# Refining a minibinder against a DNA alkylation repair protein

The target is a DNA alkylation repair protein from the Terrabacteria group, possibly a single domain of it: MEKNRKILEKIYNEFNKLGMASNAKAREQVQRKIYPELPSDNDQLMELFDFLVSVEEWRLFWLVTMWIKRRKELYKLKYMSYYEKWLYNYINHWGTCDVFCYRVLNPMVDKYPQLFQNVLKWTDSTKTYVRRAAPVSLLKSNRSFTVNCSFEKVYTIAEKLKHDDEIHVQKGVGWLLKYAYLSYPEKIYNYLKNNVNNLPRTIFRYALEKAPQDIKEELMSL

The starting binder has 64 residues: MTISIEEEIEIFEFFVTTLIEDIIEDNDDDDDDDDDDEIQENIQDLIKHYKDEFNDFLNEYISQ

Backbone model:
């Protein structure tokens, strides 16, 4: 732990040299300077990352998630307990939620289909951004946002969250359905038509953003 | 509300630019063709999505 505190101090010293800047150039300069000092052992590296995330500072969160994204060797089931700990304890904003989903949770869920059980459990949380992470973790956004999972997984998540009162959760569900429409246009059309009175208008409006205009007009008139 | 409006604006720029840069980085594998148009469309969709998040923050902030 003393070694981890020394690394934290060095990270902040490097940011301080850049005038507390948080832009992309500053973050990249800091990561390049600090990277050689990171543990080479992955278990020790994850212990360091857990410590850095626990500070609850978004620049540290950015560094940790960027190092995971670029190394890719940390996308292993043995580390999923760290990722869920971070989701439940430290994700408290749409930005940290969506960056964490893009950089960590989606790659994990895409690589390990059994993790859908974890995604489904997130929909039962009392925490807004844990529930939002369920639909957003199913979005893959490499070349374009896509939904590569089955329609049945999309349907299950949408049904669990269809009555959620939190706008930030509704937007996550709507975002999922929007891109699921591109993958499953007939099935999503039927789902939306059958749920006109059961979906919050935010979900419904988001879900139709990629639909042809005549379909959008038909469903919005209901 | 645990953060100021100035902090929320900074965080908004930070996370939106982070996702844009990640999308650009993930699509920078080989090409000089029409991927630029697709990437730009995806960036615009992302900006539109997060504009609603920022507007909701402003509405809550003003209502307090």
């Amino acid at each position: 732990m003393e070694k981890n505190r020394k690394i934290l101090e060095k990270i902040y010293n490097e940011f301080n040299k850049l005038g507390m800047a948080s832009n992309a150039k500053a973050r990249e300069q800091v990561q390049r300077k600090i990277y050689p000092e990171l543990p080479s052992d992955n278990d020790q590296l994850m212990e360091l990352f857990d410590f850095l995330v626990s500070v609850e500072e978004w620049r540290l969160f950015w560094l940790v998630t960027m190092w995971i994204k670029r190394r890719k060797e940390l996308y292993k089931l043995k580390y999923m307990s760290y990722y869920e700990k971070w989701l439940y304890n430290y994700i408290n904003h749409w930005g940290t939620c969506d960056v964490f989903c893009y950089r960590v949770l989606n790659p994990m869920v895409d690589k390990y289909p059994q993790l859908f059980q974890n995604v489904l459990k997130w929909t039962d949380s009392t925490k807004t951004y844990v529930r939002r992470a369920a639909p957003v973790s199913l979005l893959k956004s490499n070349r374009s946002f896509t939904v590569n999972c089955s329609f049945e997984k999309v349907y299950t998540i949408a049904e669990k969250l269809k009555h959620d009162d939190e706008i930030h959760v509704q937007k996550g569900v709507g975002w999922l359905l929007k891109y699921a429409y591109l993958s499953y246009p007939e099935k999503i059309y039927n789902y939306l038509k059958n749920n006109v009175n059961n979906l919050p208008r935010t979900i419904f409006r988001y879900a139709l953003e990629k639909a042809p205009q005549d379909i959008k007009e038909e469903l919005m008139s209901l | 509300m645990t953060i100021s409006i100035e902090e929320e604006i900074e965080i908004f720029e930070f996370f939106v630019t982070t996702l844009i840069e990640d999308i650009i980085e993930d699509n920078d594998d080989d090409d000089d063709d029409d991927d630029d148009d697709e990437i730009q469309e995806n960036i615009q969709d992302l900006i539109k999505h997060y504009k609603d998040e920022f507007n909701d923050f402003l509405n809550e902030y003003i209502s307090q």

The binder lays two helices across a mostly helical site. The first covers the target's Trp58, Trp62, Val99 and Tyr102, the second meets Phe145, Trp175 and Tyr206, and both reach Trp94. Lysines and arginines of the target border this aromatic surface.

All structures and binding outcomes here are a computer model's predictions, not measurements. Each mutant is made from, and compared with, the best design so far, called the template. Mutated residues always belong to the binder.

## 1. Leu19 to Met

Leu19, in the first helix, rests against the target's Val99 and Tyr102. With methionine here, predicted binding is stronger, and this mutant becomes the template. Met19 keeps both partners and also reaches the target's Phe145, probably because its longer, unbranched chain can extend further along the hydrophobic surface.

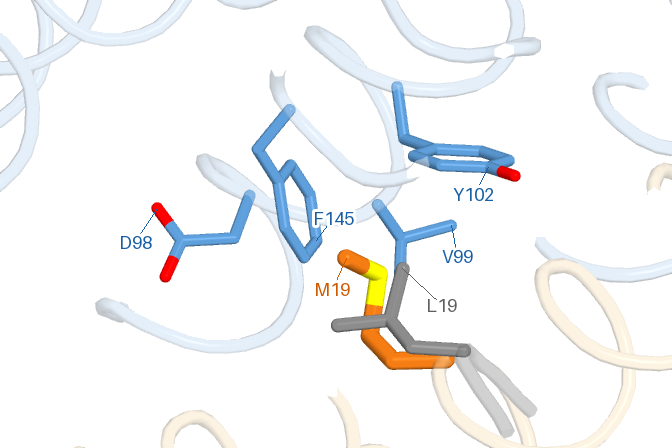
Leu19 to Met beside Asp98, Val99, Tyr102 and Phe145, with the old side chain gray, the new one orange and target residues blue. Dashes in these pictures mark polar contacts in a single prediction; only those that persist from model to model count as bonds in the text.

## 2. Thr17 to Ser

Thr17, also in the first helix, only grazes the target's Arg27. Serine makes the modelled interaction weaker, so threonine stays. Ser17 does form a hydrogen bond to Arg27, but the binder's Phe14 loses contact with the target's Arg59. The contacts give no clear explanation, though they show that a new hydrogen bond need not be a net gain.

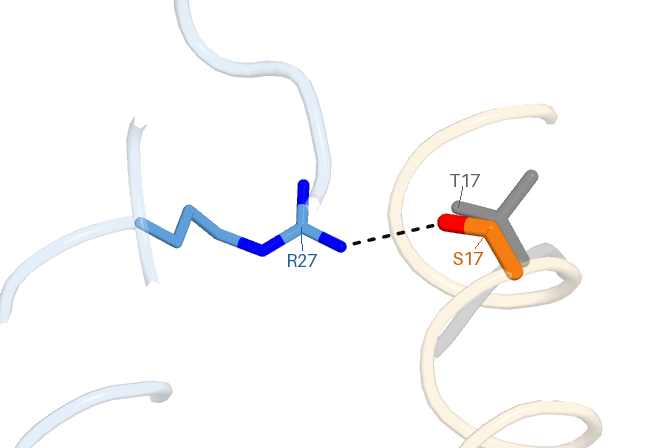
Thr17 to Ser near the target's Arg27.

## 3. Tyr50 to Ile

In the second helix, Tyr50 lies against the target's Trp94 and Asp98 and hydrogen-bonds to the latter. Predicted binding is much weaker with isoleucine, which is dropped. Ile50 hardly reaches Trp94 and has no hydroxyl to offer Asp98. In this template, hydrophobicity alone seems a poor substitute for tyrosine's reach and polar tip.

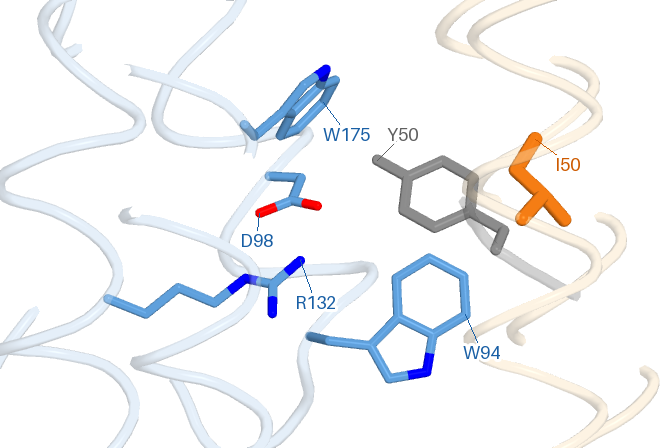
Tyr50 to Ile among the target's Trp94, Asp98, Arg132 and Trp175.

## 4. Ile3 to Arg

Ile3 sits in the loop at the binder's N-terminus, with no lasting contact to the target. The modelled interaction gets stronger with arginine, and the mutation is carried forward. Arg3 hydrogen-bonds to the target's His93, while the binder's Met19 gains contact with the target's Asp98. A long polar side chain plausibly suits this exposed edge better than a hydrophobic one.

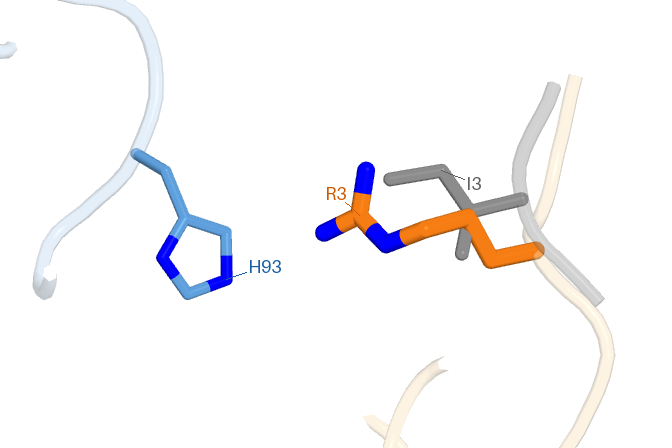
Ile3 to Arg near the target's His93.

## 5. Ile11 to Leu, Phe15 to Trp and Asn42 to His

In the first helix, Ile11 touches the target's Trp58 and His93, and Phe15 nestles among Trp58, Trp94, Gly95, Thr96 and Val99. Asn42, in the second, meets the target's Ser144 and hydrogen-bonds to Tyr179. Together the mutations leave predicted binding about the same, and none is kept.

Leu11 retains the old partners, Trp15 trades Trp94 for Trp62, and His42 trades Ser144 for Phe145 while still bonding to Tyr179. Each swap may be tolerated, or their effects may cancel.

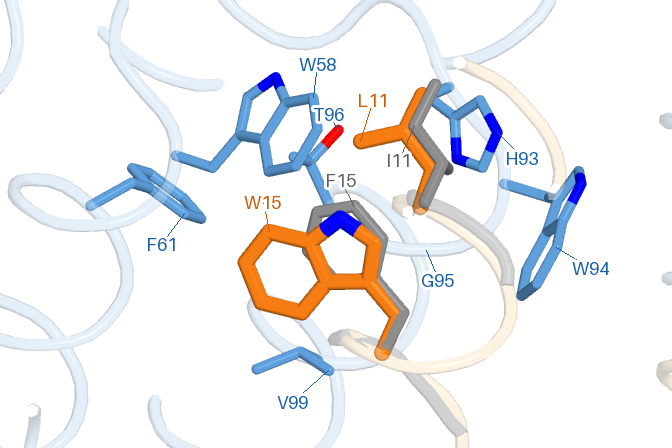
Phe15 to Trp and Ile11 to Leu, with the target's Trp58, His93, Trp94 and Val99.

## 6. Tyr50 to Asn

Tyr50 still spans the target's Trp94 and Asp98. With asparagine in its place, the modelled interaction gets far weaker, and the template stands. Asn50 touches Trp94 but loses Asp98 entirely. Its amide can form hydrogen bonds, yet is apparently too short to make this one.

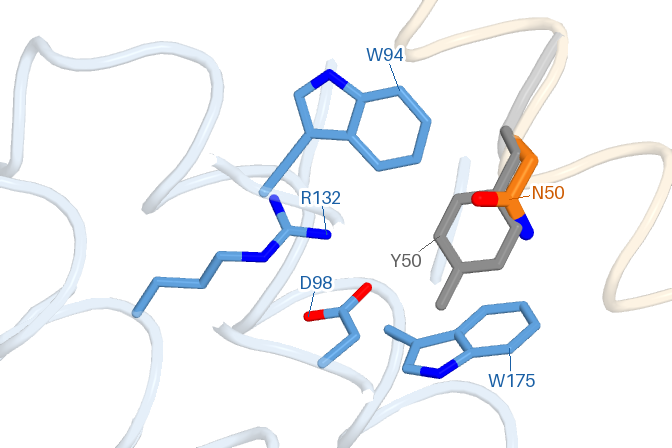
Tyr50 to Asn among the target's Trp94, Asp98, Arg132 and Trp175.

## 7. Met19 to Leu, Asp29 to Glu and Tyr50 to Asn

Met19 contacts the target's Asp98, Val99 and Tyr102. Asp29, in the loop between the helices, forms a salt bridge with the target's Arg143, and Tyr50 bonds to Asp98. This combination has much weaker predicted binding and is set aside.

Leu19 and Asn50 both lose Asp98, and Glu29 finds no stable partner. Asn50 alone causes a large drop in this template, so the other mutations need not be to blame.

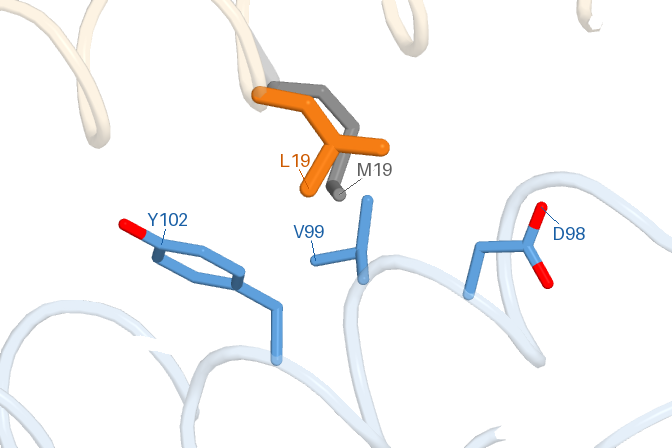
Met19 to Leu beside the target's Asp98, Val99 and Tyr102.

## 8. Asp22 to Tyr

Asp22, in the first helix, lies against the target's Lys69 and Tyr102 and forms a salt bridge with Arg103. Tyrosine leaves the modelled interaction far weaker and is not adopted. Tyr22 still touches Lys69 and Tyr102, but the salt bridge is gone. This positively charged patch likely needs a carboxylate more than extra bulk.

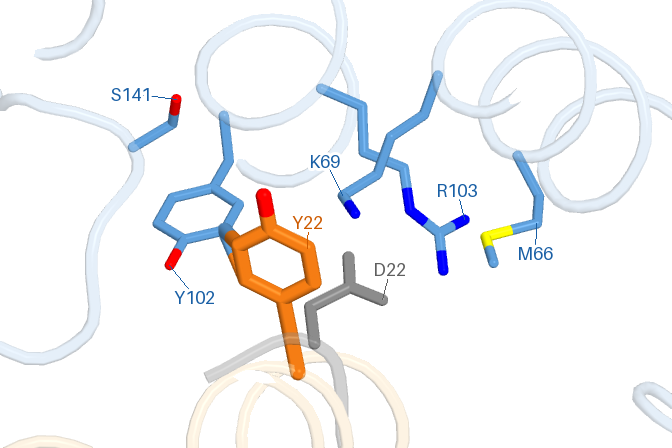
Asp22 to Tyr, with the target's Lys69, Tyr102 and Arg103.

## 9. Asp45 to Val

From the second helix, Asp45 makes salt bridges to the target's Lys178 and Lys210. Predicted binding becomes much weaker with valine, so aspartate remains. Val45 contacts the target's Phe145 and Lys178, but this nonpolar packing apparently cannot make up for the lost charge pairing.

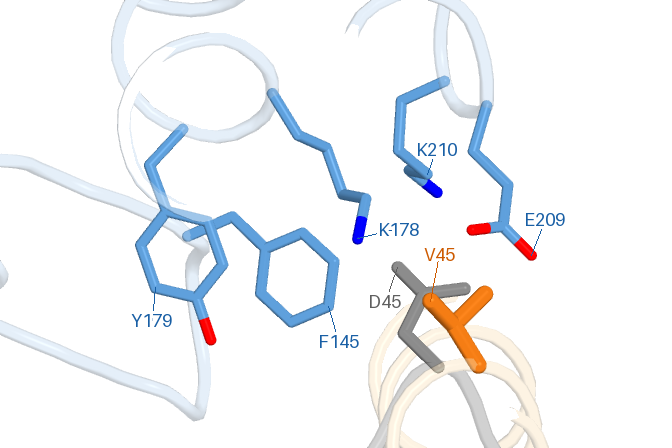
Asp45 to Val among the target's Phe145, Lys178, Tyr179 and Lys210.

## 10. Val16 to Thr, Glu53 to Tyr and Ser63 to Ala

Val16, in the first helix, just brushes the target's Trp94, and Ser63, near the C-terminus, has no regular partner. Glu53, in the second helix, touches the target's Trp94, forms salt bridges with Arg132 and Lys171, and hydrogen-bonds to His168. The modelled interaction gets stronger, and all three mutations enter the template.

Thr16 and Ala63 add no contacts. Tyr53 lies against the target's Trp94, Arg132, His168, Lys171 and Tyr206 and hydrogen-bonds to Arg132, while the binder's Asp52 takes up a salt bridge to Lys171. A ring suits such aromatic and cationic neighbours, making Tyr53 a plausible contributor, but no mutant tests it alone. Arg3 loses its bond to the target's His93, which thus seems dispensable.

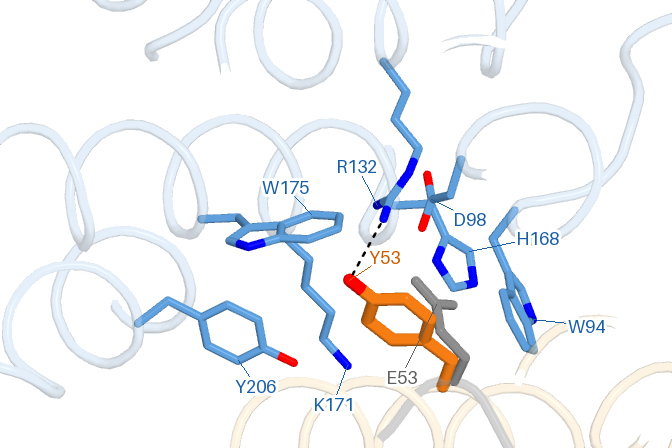
Glu53 to Tyr, with the target's Trp94, Arg132, His168, Lys171 and Tyr206.

## 11. Ile11 to Leu, Asp29 to Glu and His49 to Gln

Ile11 touches the target's Trp58 and His93, while Asp29 now has no consistent contact. His49, in the second helix, rests on the target's Trp175 and Tyr206 and hydrogen-bonds to Lys178 and Glu209. Predicted binding is essentially unchanged, and so is the template. Leu11 keeps the same partners, Glu29 stays unengaged, and Gln49 gives up only Glu209, suggesting that these are conservative swaps.

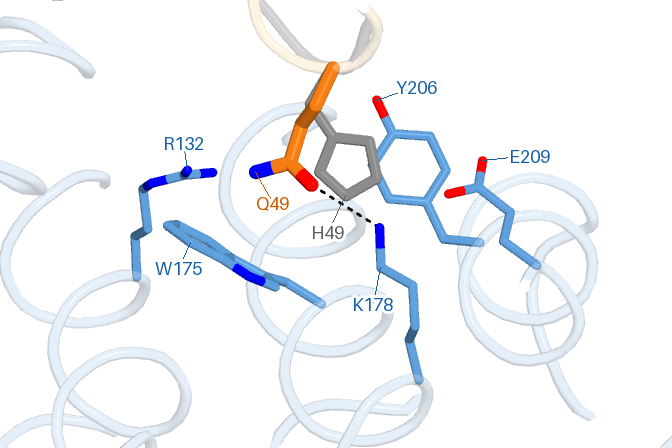
His49 to Gln among the target's Trp175, Lys178, Tyr206 and Glu209.

## 12. His49 to Gln

Here only His49 changes, at its place beside the target's Trp175, Lys178, Tyr206 and Glu209. The modelled interaction holds about level, and histidine is retained. Gln49 again misses Glu209, and the binder's Asp45 again loses the target's Lys178. Neither link appears essential, perhaps because glutamine preserves the aromatic packing and itself bonds to Lys178.

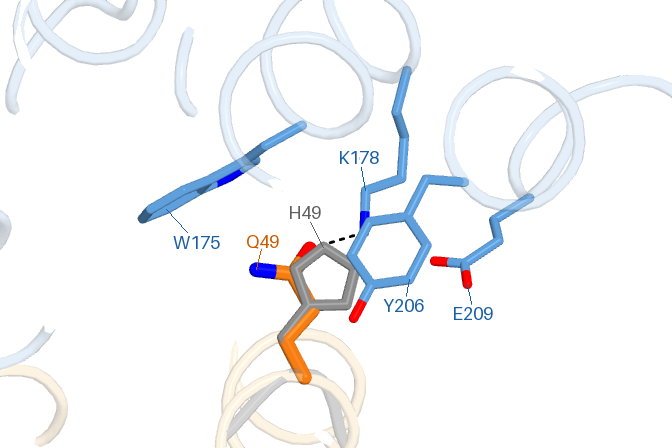
His49 to Gln as a single mutation, with the target's Trp175, Lys178, Tyr206 and Glu209.

## 13. Phe14 to Tyr

Phe14, in the first helix, contacts the target's Ser22, Arg27, Trp58, Arg59 and Trp62. Tyrosine makes little difference to predicted binding and is not carried forward. Tyr14 keeps all these neighbours and adds a backbone hydrogen bond with Arg27. The shared ring probably does most of the work.

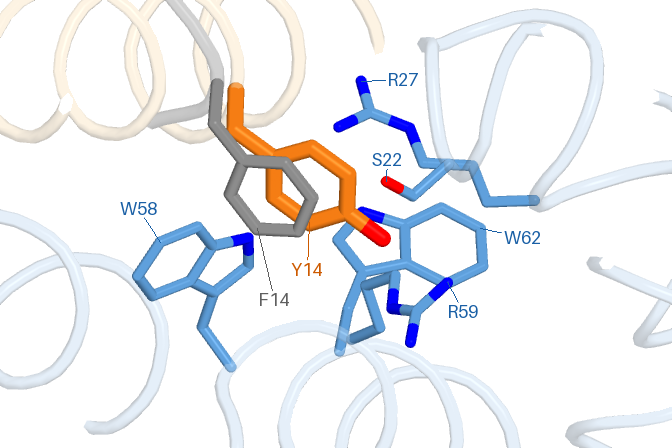
Phe14 to Tyr among the target's Ser22, Arg27, Trp58, Arg59 and Trp62.

## 14. Glu6 to Asp, Asp37 to Glu and Tyr50 to Asn

Glu6, in the first helix, and Asp37, in the second, make no persistent target contact. Tyr50 meets the target's Trp94 and Asp98 as before. The modelled interaction stays about the same, and the template is kept.

Asp6 and Glu37 remain unengaged, and Asn50 again loses Asp98, this time without the large penalty. Perhaps Tyr53, which also covers the target's Trp94, now makes Tyr50 less necessary. Other residues differ too, so this is uncertain, but a mutation's cost can evidently depend on its background.

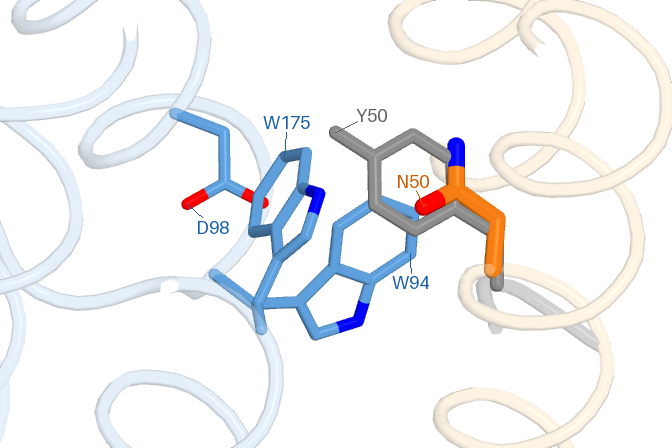
Tyr50 to Asn beside the target's Trp94, Asp98 and Trp175.

## 15. Asp45 to Pro

Asp45 pairs with the target's Lys178 and Lys210 in this template too. With proline, predicted binding is far weaker, and the mutant is discarded. Pro45 only skims the target's Tyr179 and Lys210, and the binder's Glu41 also loses its salt bridge to Lys210. Proline may distort the helix, but the drop with valine as well points to the missing charge as a common cause.

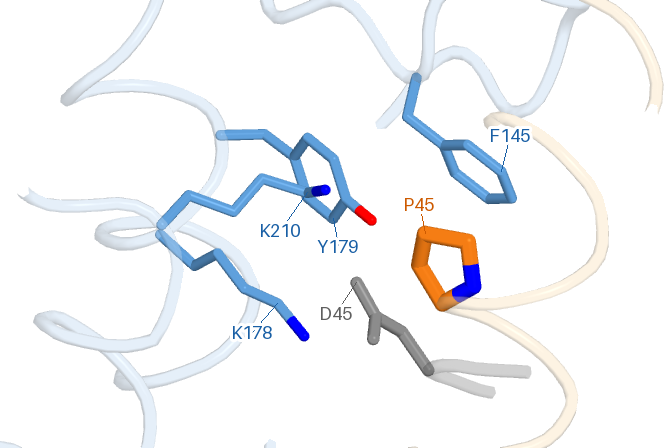
Asp45 to Pro among the target's Phe145, Lys178, Tyr179 and Lys210.

## 16. Phe12 to Met

Phe12, in the first helix, leans on the target's Trp94. Methionine leaves the modelled interaction much as it was, so phenylalanine stays. Met12 makes the same contact, suggesting that a sizeable hydrophobic side chain is enough here.

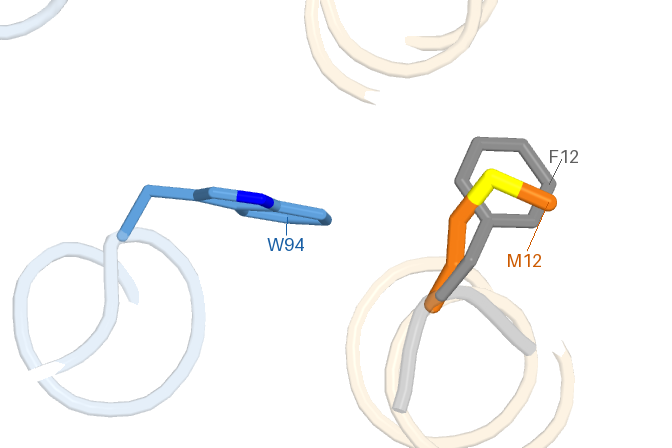
Phe12 to Met beside the target's Trp94.

## What the predictions favor

The best design is mutant 10, which carries Arg3, Thr16, Met19, Tyr53 and Ala63: MTRSIEEEIEIFEFFTTTMIEDIIEDNDDDDDDDDDDEIQENIQDLIKHYKDYFNDFLNEYIAQ

Its predicted binding is far stronger than that of the starting binder, and its interface is modelled with confidence.

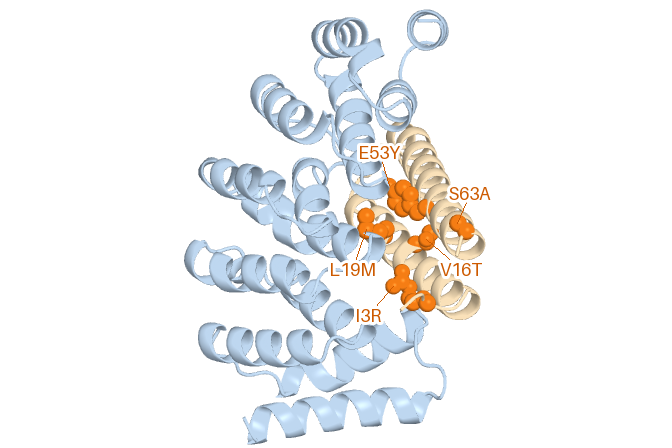
The final complex, with the target pale blue, the binder pale orange and side chains that differ from the start as orange spheres.

Along the binder's first helix, the predictions favor hydrophobic side chains at 11, 12, 14 and 15, covering the target's Trp58, Trp62 and Trp94, with room for similar substitutes. Methionine is preferred to leucine at 19, over the target's Val99 and Tyr102, and arginine to isoleucine at 3.

In the second helix, histidine or glutamine serves at 49, against the target's Trp175 and Tyr206. The best design places tyrosines at 50 and 53, near the target's Asp98 and Arg132 respectively, although Tyr53 is never assessed alone.

Around this core, the predictions favor negative charge: Asp22 facing the target's Arg103, and Asp45 facing Lys178 and Lys210. Avoid uncharged replacements at either position, serine at 17, and shorter side chains at 50, particularly while 53 is glutamate.